Fitting a nanobody to a GrpB family protein

How does a binder grip a surface that water already suits so well? This site on a GrpB family protein from Clostridium mixes charged and polar side chains with a few nonpolar ones, spread over helices, strands and loops. Covering a nonpolar group is generally favorable, but a polar group stripped of water needs a new partner.

The target sequence is: MIGLKRGTVQLENHSIEWEENAKKTIEKLMNIFGDKAVDIQHIGSTSLKDLKAKPIIDIVVGVKSFYDVLEVIPVLKSNGFIHKNLNDNEKHMFFSSGDYEKDIRTHHIHVNIYGDDEWNNYIKFRDTLNKNQGIRKEYEKLKLNLLEKFPNDRDKYTEMKADFIKKVLCM

The starting nanobody is: QVQLQESGGGLVQAGGSLRLSCAASGSISSDAQLTWYRQAPGKQREWVATMAVNRRIFYASSVEGRFTLSRDNAKNTVYLQMNSLKPEDTAVYYCNLRQGYDSYWGQGTQVTVSS

In silico complex, binder last:
Amino acid sequence: MIGLKRGTVQLENHSIEWEENAKKTIEKLMNIFGDKAVDIQHIGSTSLKDLKAKPIIDIVVGVKSFYDVLEVIPVLKSNGFIHKNLNDNEKHMFFSSGDYEKDIRTHHIHVNIYGDDEWNNYIKFRDTLNKNQGIRKEYEKLKLNLLEKFPNDRDKYTEMKADFIKKVLCM
Amino acid sequence: QVQLQESGGGLVQAGGSLRLSCAASGSISSDAQLTWYRQAPGKQREWVATMAVNRRIFYASSVEGRFTLSRDNAKNTVYLQMNSLKPEDTAVYYCNLRQGYDSYWGQGTQVTVSS
């Protein structure tokens, strides 16, 4: 299944549905962004082989300029991708999708300048874990332990993964 | 394993031209993505240009119109033609190859543009 109520943490078994949904979502985003996007990729835990994850599809869009993104915000909204400008910073724009009536989020869309540090870090983390089963199983064990400790605190769950993520990126 | 070797850097006056080469050992697969980056002293590495897997070519705004990316499949080499060079283009230029889950970097070639 895809989607998680905001503010909660629940891990699901890996599902081919995640890859299929990410592919369709990327195709939709490619149509919206056109030549403004250099690349669009499935990232985060749902892009990792054989690993339990929160059922939220993370996608990163690598763009040439944030000014270009401003032009497509209305089209993104009409396609269900809501700009969350409070989550933006100088290097990052953020959009989400889901069933807002039920307070459920299904997709997180990260927009970065293509090739910047954050773009490269998303890709390196995914690729390192998909290449190395031992590291991937270590990550799953960590997530399960944190879920036991922080089952209703998505922010704390995310914060406590940061040291592991930094370790992988320094590999 | 793939090894990349950049060449063609050097000292040039503002307004001049250089052509950088990135030669790969062995064959570059059809799904490989080739990217040029540059890094000036004291700055983060900056994206310059990408030849994507579908052979579309993208340029950073700072170089679009002045730099041209091309490749010679017979020589297994990607070129970056740099025209109308500015002092701000001074950097070490790196090529990167991404293929499957692997990422390969060259050692870099210095480009210095004098005013």

Every structure and outcome here is computed, and none has been confirmed by experiment. Numbering runs sequentially along each chain rather than by an antibody scheme. Target residues are always marked as such, and all others are the binder's. Each design is made from the current lead, the best so far, beginning with the starting nanobody.

Problem: Hypothetically, would D102Y make this binder worse at binding the target or better?

Solution: Worse, by prediction. D102 in CDR3 forms a salt bridge with target K131, and with tyrosine there the binder cannot be placed reliably. A neutral ring is presumably a poor substitute for a carboxylate beside lysine.

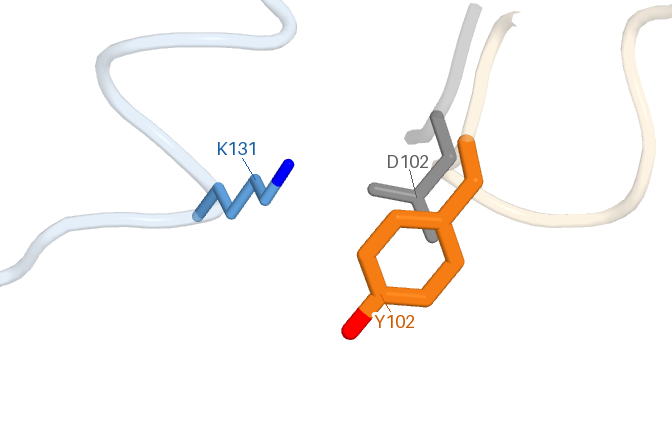
D102Y is overlaid on the earlier pose near target K131, with the old side chain gray, the new one orange and the target blue. Here and below, any dashes link polar atoms that lie close in one sampled model; a bond that most other predictions lack is treated as absent in the text.

Problem: Rate F58W as a modification to the binder's binding.

Solution: The prediction is harmful. F58 in CDR2 rests against target V38, while the tryptophan version finds no dependable pose. The larger double ring may not fit where the phenyl ring does.

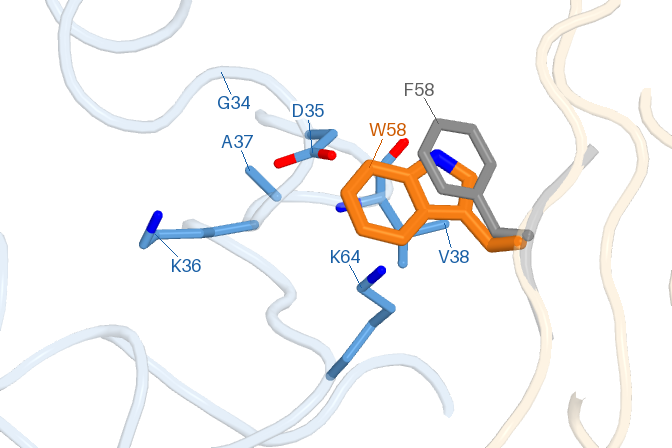
F58W is overlaid on the earlier pose near target D35, A37 and V38.

Problem: Evaluate how Y101W affects this binder compared with the current lead.

Solution: It is expected to underperform. Y101 in CDR3 lies against target D127, N130 and K131, and the edit leaves the docking uncertain. Tryptophan adds bulk and removes a hydroxyl, either of which could matter among such polar neighbors.

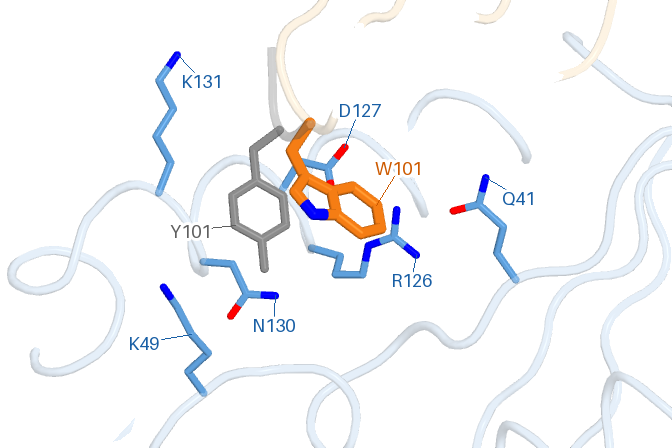
Y101W is overlaid on the earlier pose near target D127, N130 and K131.

Problem: Would A52N make binding worse or better?

Solution: Better, as modelled. A52 in CDR2 has no steady contact, whereas asparagine hydrogen bonds to the backbone of target V38. Its amide probably helps by satisfying a backbone group, which a methyl cannot do.

The pose also shifts. Q33 gains packing and a hydrogen bond with target D39, and T50 settles against target V38 as W47 leaves it. Y101 parts from target D127 and N130. A52N is carried forward in the current lead.

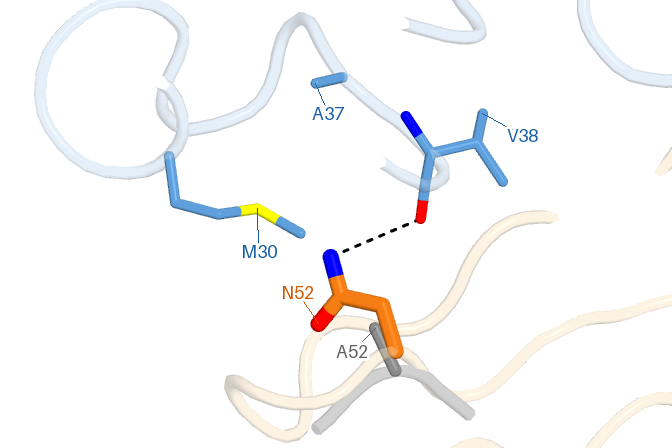
A52N is shown near target M30, A37 and V38, with the old binder overlaid on the new pose.

Problem: How would you rate Y101R?

Solution: Harmful, the prediction suggests. In the current lead, Y101 touches target E19 and H42 and hydrogen bonds to that histidine. Arginine holds no steady contact, the binder shifts, and R98 loses its salt bridge to target D127. A nearby acid apparently cannot make a flexible positive side chain as useful as the ring.

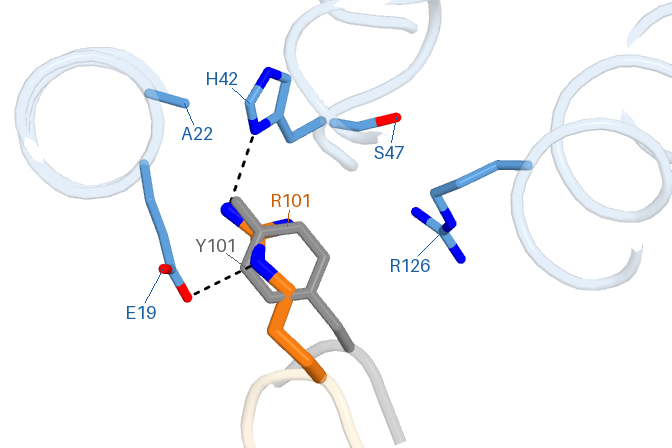
Y101R is shown with target E19, H42 and R126.

Problem: How does Q33E+N54D compare with the current lead?

Solution: It is predicted to fall far short. Q33 in CDR1 hydrogen bonds to target D39, and N54 in CDR2 grazes target M30. With both made acidic, no reliable complex emerges. Repulsion between E33 and target D39 is plausible, as is a cost for putting charge beside methionine, but the edits are not separated.

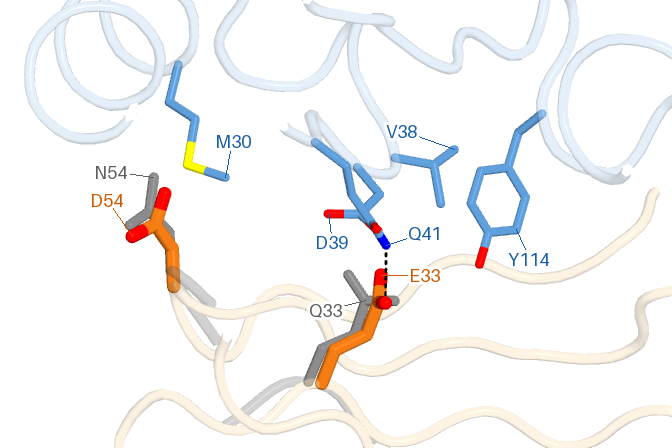
Q33E+N54D is shown with target M30, D39 and Y114.

Problem: Hypothetically, would R98K make this binder worse or better?

Solution: Far worse, by computation. R98 in CDR3 lies along target Q41 and forms a salt bridge with target D127, despite the like charge of target R126 nearby. Lysine keeps the charge, yet the pose becomes uncertain. Arginine's reach and flat, hydrogen-bonding head seem to matter.

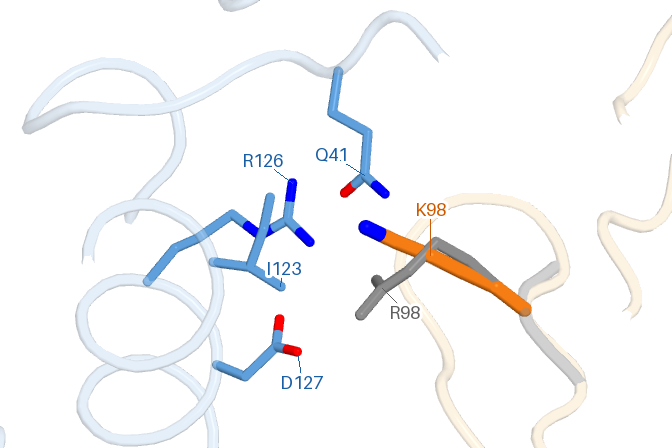
R98K is overlaid on the earlier pose near target Q41, R126 and D127.

Problem: Rate T35I+Y59R for its effect on binding.

Solution: It is modelled as very harmful. T35 in CDR1 only brushes target Y114, and Y59 in CDR2 makes a backbone hydrogen bond with target K64. The edited binder has no trustworthy placement. A backbone bond could survive a side-chain swap, so these contacts do not explain the loss.

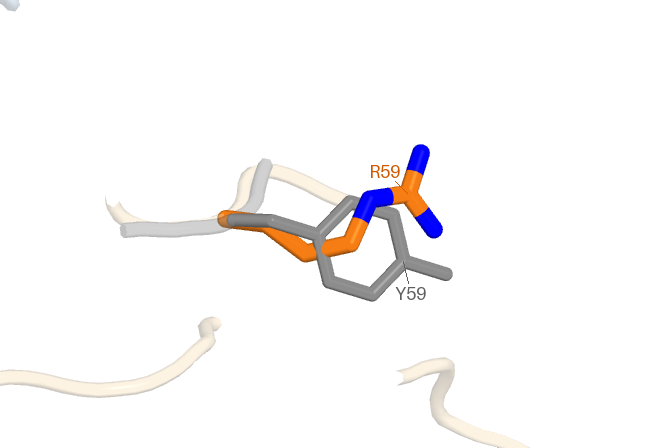
Y59R is shown with no target residue close enough to draw.

Problem: Evaluate Y101S against the current lead.

Solution: It is expected to underperform badly. Where tyrosine reaches target E19 and H42, serine leaves the binder without a settled pose. Both carry a hydroxyl, so the ring probably matters, as a packing surface and as a spacer that carries the hydroxyl outward.

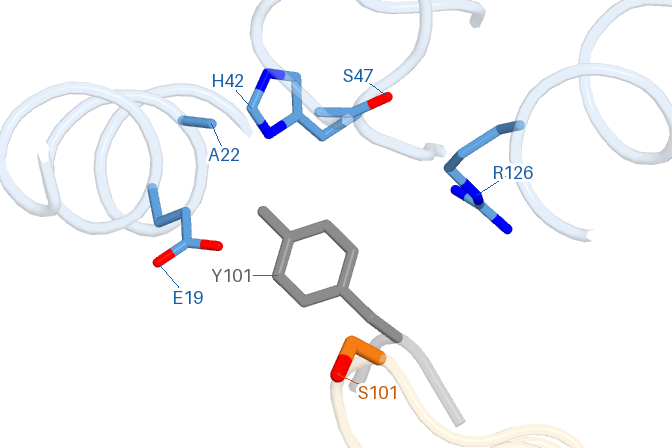
Y101S is overlaid on the earlier pose near target E19, H42 and R126.

Problem: Would R56K+Y59W+R98Y make binding worse or better?

Solution: Much worse, in the prediction. R56 in CDR2 forms a salt bridge with target D35 and hydrogen bonds to the backbone of target G34. Y59 meets target K64, and R98 pairs with target D127. After the edits, the docking is unresolved. Losing the arginines is a likely cause, though no single edit can be blamed.

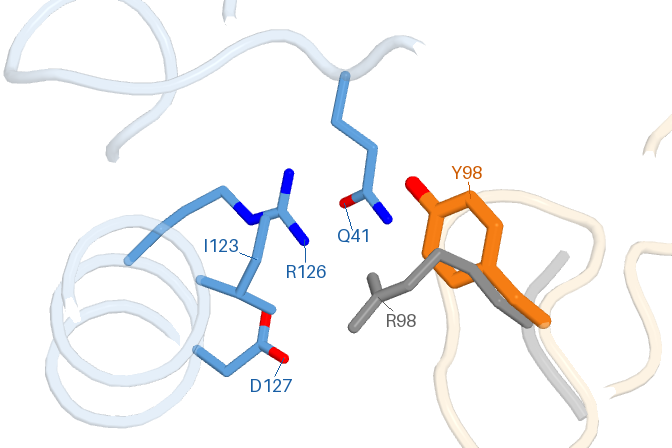
R98Y is overlaid on the earlier pose near target Q41, R126 and D127.

Problem: What rating would you give R98E?

Solution: Very harmful, as computed. Glutamate could in principle turn repulsion from target R126 into attraction, but no convincing pose results. It would also face target D127, the arginine's salt-bridge partner, and that pairing appears to count for more.

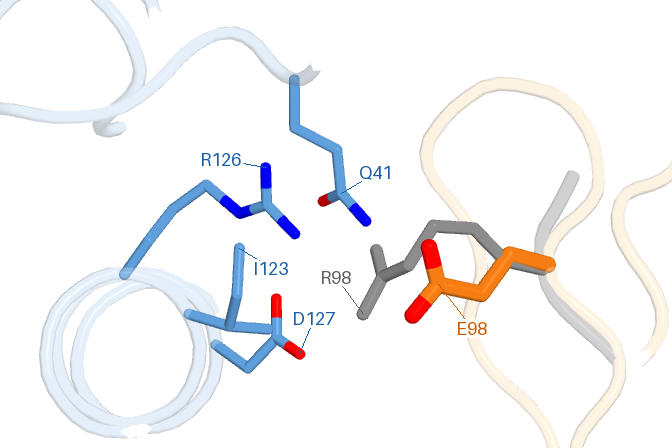
R98E is overlaid on the earlier pose near target Q41, R126 and D127.

Problem: Evaluate how T50V+V53S affects this binder compared with the current lead.

Solution: It is predicted to outperform it by a wide margin. Both edits lie in CDR2. T50 rests on target V38, while V50 lightly touches target V38 and Y114. V53 grazes target M30, while S53 has no steady partner. Elsewhere, W47 gains a hydrogen bond to the backbone of target Y114, N54 settles on target M30 and Y101 meets target D127. Meanwhile Q33 leaves target D39, and R98 leaves target Q41.

Valine may spare the cost of burying threonine's hydroxyl, and serine may suit an exposed spot, but neither edit is tested alone. Both pass into the current lead.

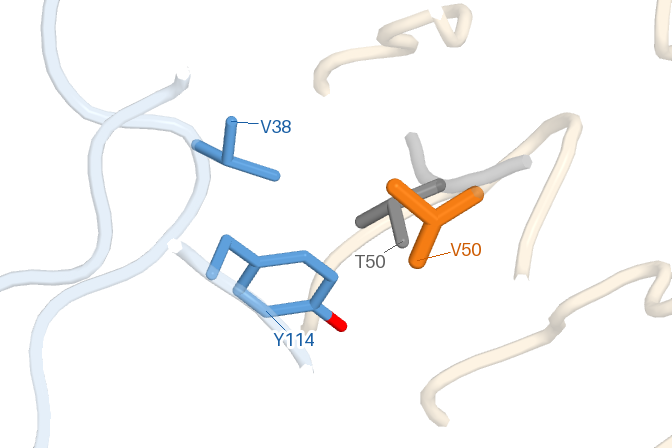
T50V is shown with target V38 and Y114.

Problem: Hypothetically, would F58W+Y59W make this binder worse or better?

Solution: Far worse, as modelled. F58 covers target D35, A37 and V38, and W58 gives up the aspartate. Position 59 keeps its backbone bond with target K64. Nearby, N52 and R56 lose their hydrogen bonds to the target backbone, and N54 comes off target M30. Extra bulk may lever CDR2 away, consistent with F58W alone, though Y59W could contribute.

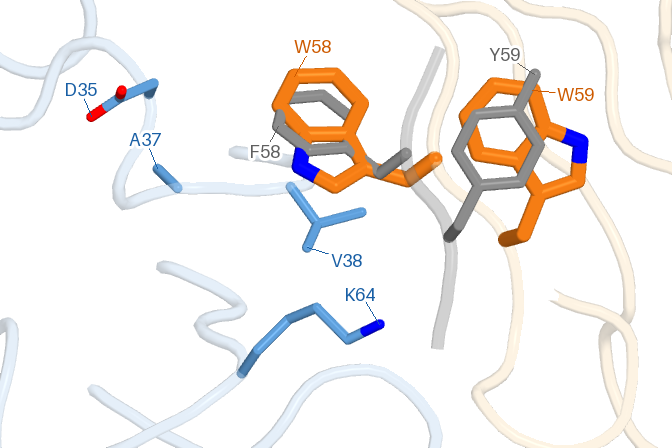
F58W+Y59W is shown with target D35, A37, V38 and K64.

Problem: Rate V50I+N52F+R56I as a modification to binding.

Solution: The prediction is strongly harmful. V50 sits lightly by target V38 and Y114, N52 and R56 hydrogen bond to the target backbone, and R56 pairs with target D35. The replacements yield no credible pose. Nonpolar side chains cannot make those polar bonds, which probably matters, although crowding at position 50 is also possible.

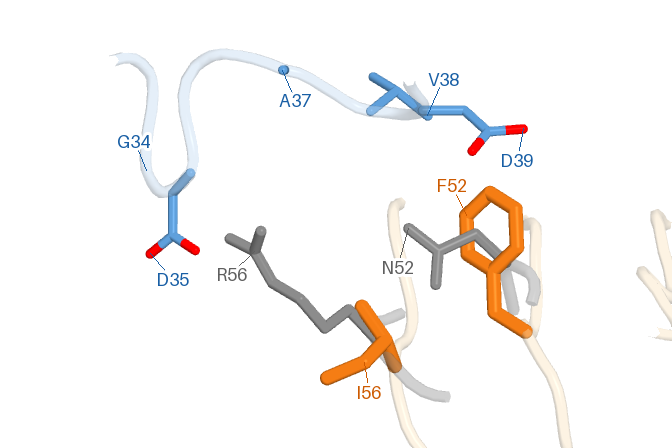
N52F+R56I is overlaid on the earlier pose near target G34, D35 and V38.

Problem: How does S29P+Q33V+R55G compare with the current lead?

Solution: It is expected to outperform it. Q33 hydrogen bonds to target Y114, whereas V33 leans on target D39. Positions 29 in CDR1 and 55 in CDR2 have no steady contact before or after, though proline and glycine could alter loop shape.

The pose shifts, bringing V50 firmly against target V38. N52 moves its hydrogen bond from the backbone of target V38 to that of target A37, and R56 loses its bond to target G34. R98 gains a salt bridge with target D39 and escapes target R126. Better charge pairing may explain the gain, but no one edit can claim it. All three join the current lead.

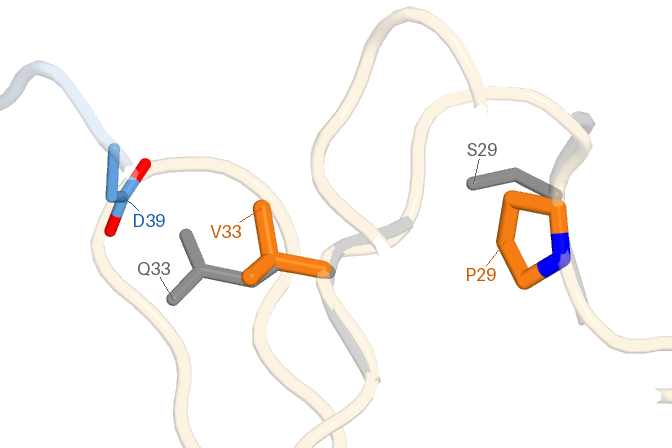
S29P+Q33V is shown with target D39, with the old binder overlaid on the new pose.

Problem: Would V33T+N52Y make binding worse or better?

Solution: Far worse, by prediction. V33 touches target D39, while N52 touches target M30 and bonds to the backbone of target A37. The edited binder cannot be docked with confidence. Both designs with a ring at position 52 fare badly, suggesting a need for the compact amide, but each includes other edits.

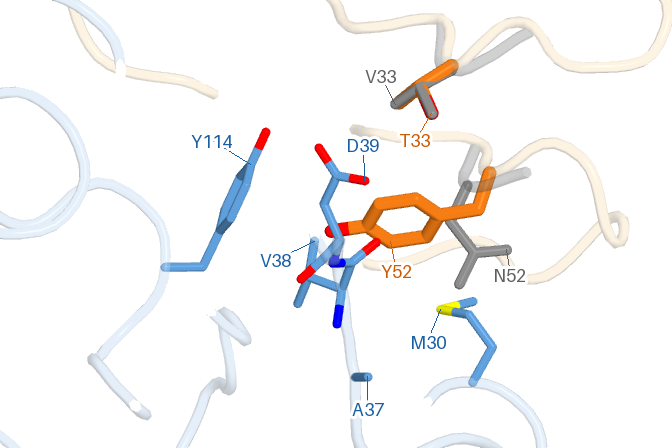
V33T+N52Y is overlaid on the earlier pose near target M30, A37 and D39.

The best design overall carries S29P+Q33V+T50V+A52N+V53S+R55G. It is predicted to be far better than the start, and its interface is modelled with confidence.

Its sequence is: QVQLQESGGGLVQAGGSLRLSCAASGSIPSDAVLTWYRQAPGKQREWVAVMNSNGRIFYASSVEGRFTLSRDNAKNTVYLQMNSLKPEDTAVYYCNLRQGYDSYWGQGTQVTVSS

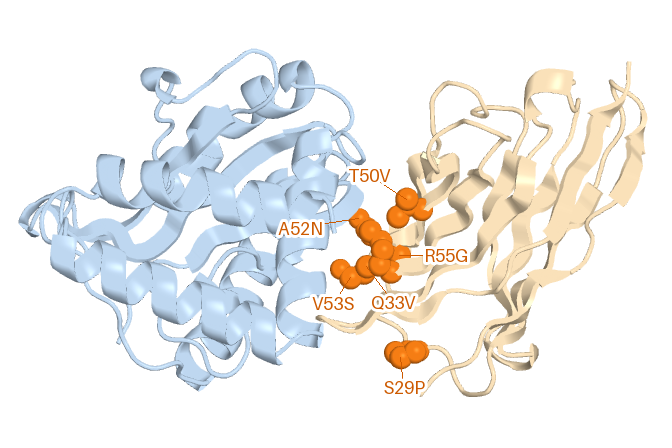
The final complex shows the target in pale blue, the binder in pale orange and the side chains that differ from the start as orange spheres.

What, then, does this target want? The predictions favor a CDR2 fitted closely to the target stretch from M30 to V38. That means a small amide at 52 to bond with the backbone, N54 against target M30, R56 over target G34 and D35, and modest nonpolar side chains, V50 and F58, around target V38. Alongside, framework W47 covers target K64 and Y114, while Y59 offers that lysine a backbone bond and framework E64 offers it a salt bridge.

They also favor V33 beside target D39, arginine at 98 paired with that acid, and tyrosine at 101, which bonds to target H42 and rests against target R126. They disfavor tryptophan at 58, lysine or glutamate at 98, and tryptophan, arginine or serine at 101, as well as tyrosine at 102 in the starting pose. With less certainty, because the edits come in groups, they also discourage acids at 33 and 54 and bulky or nonpolar replacements for N52 and R56.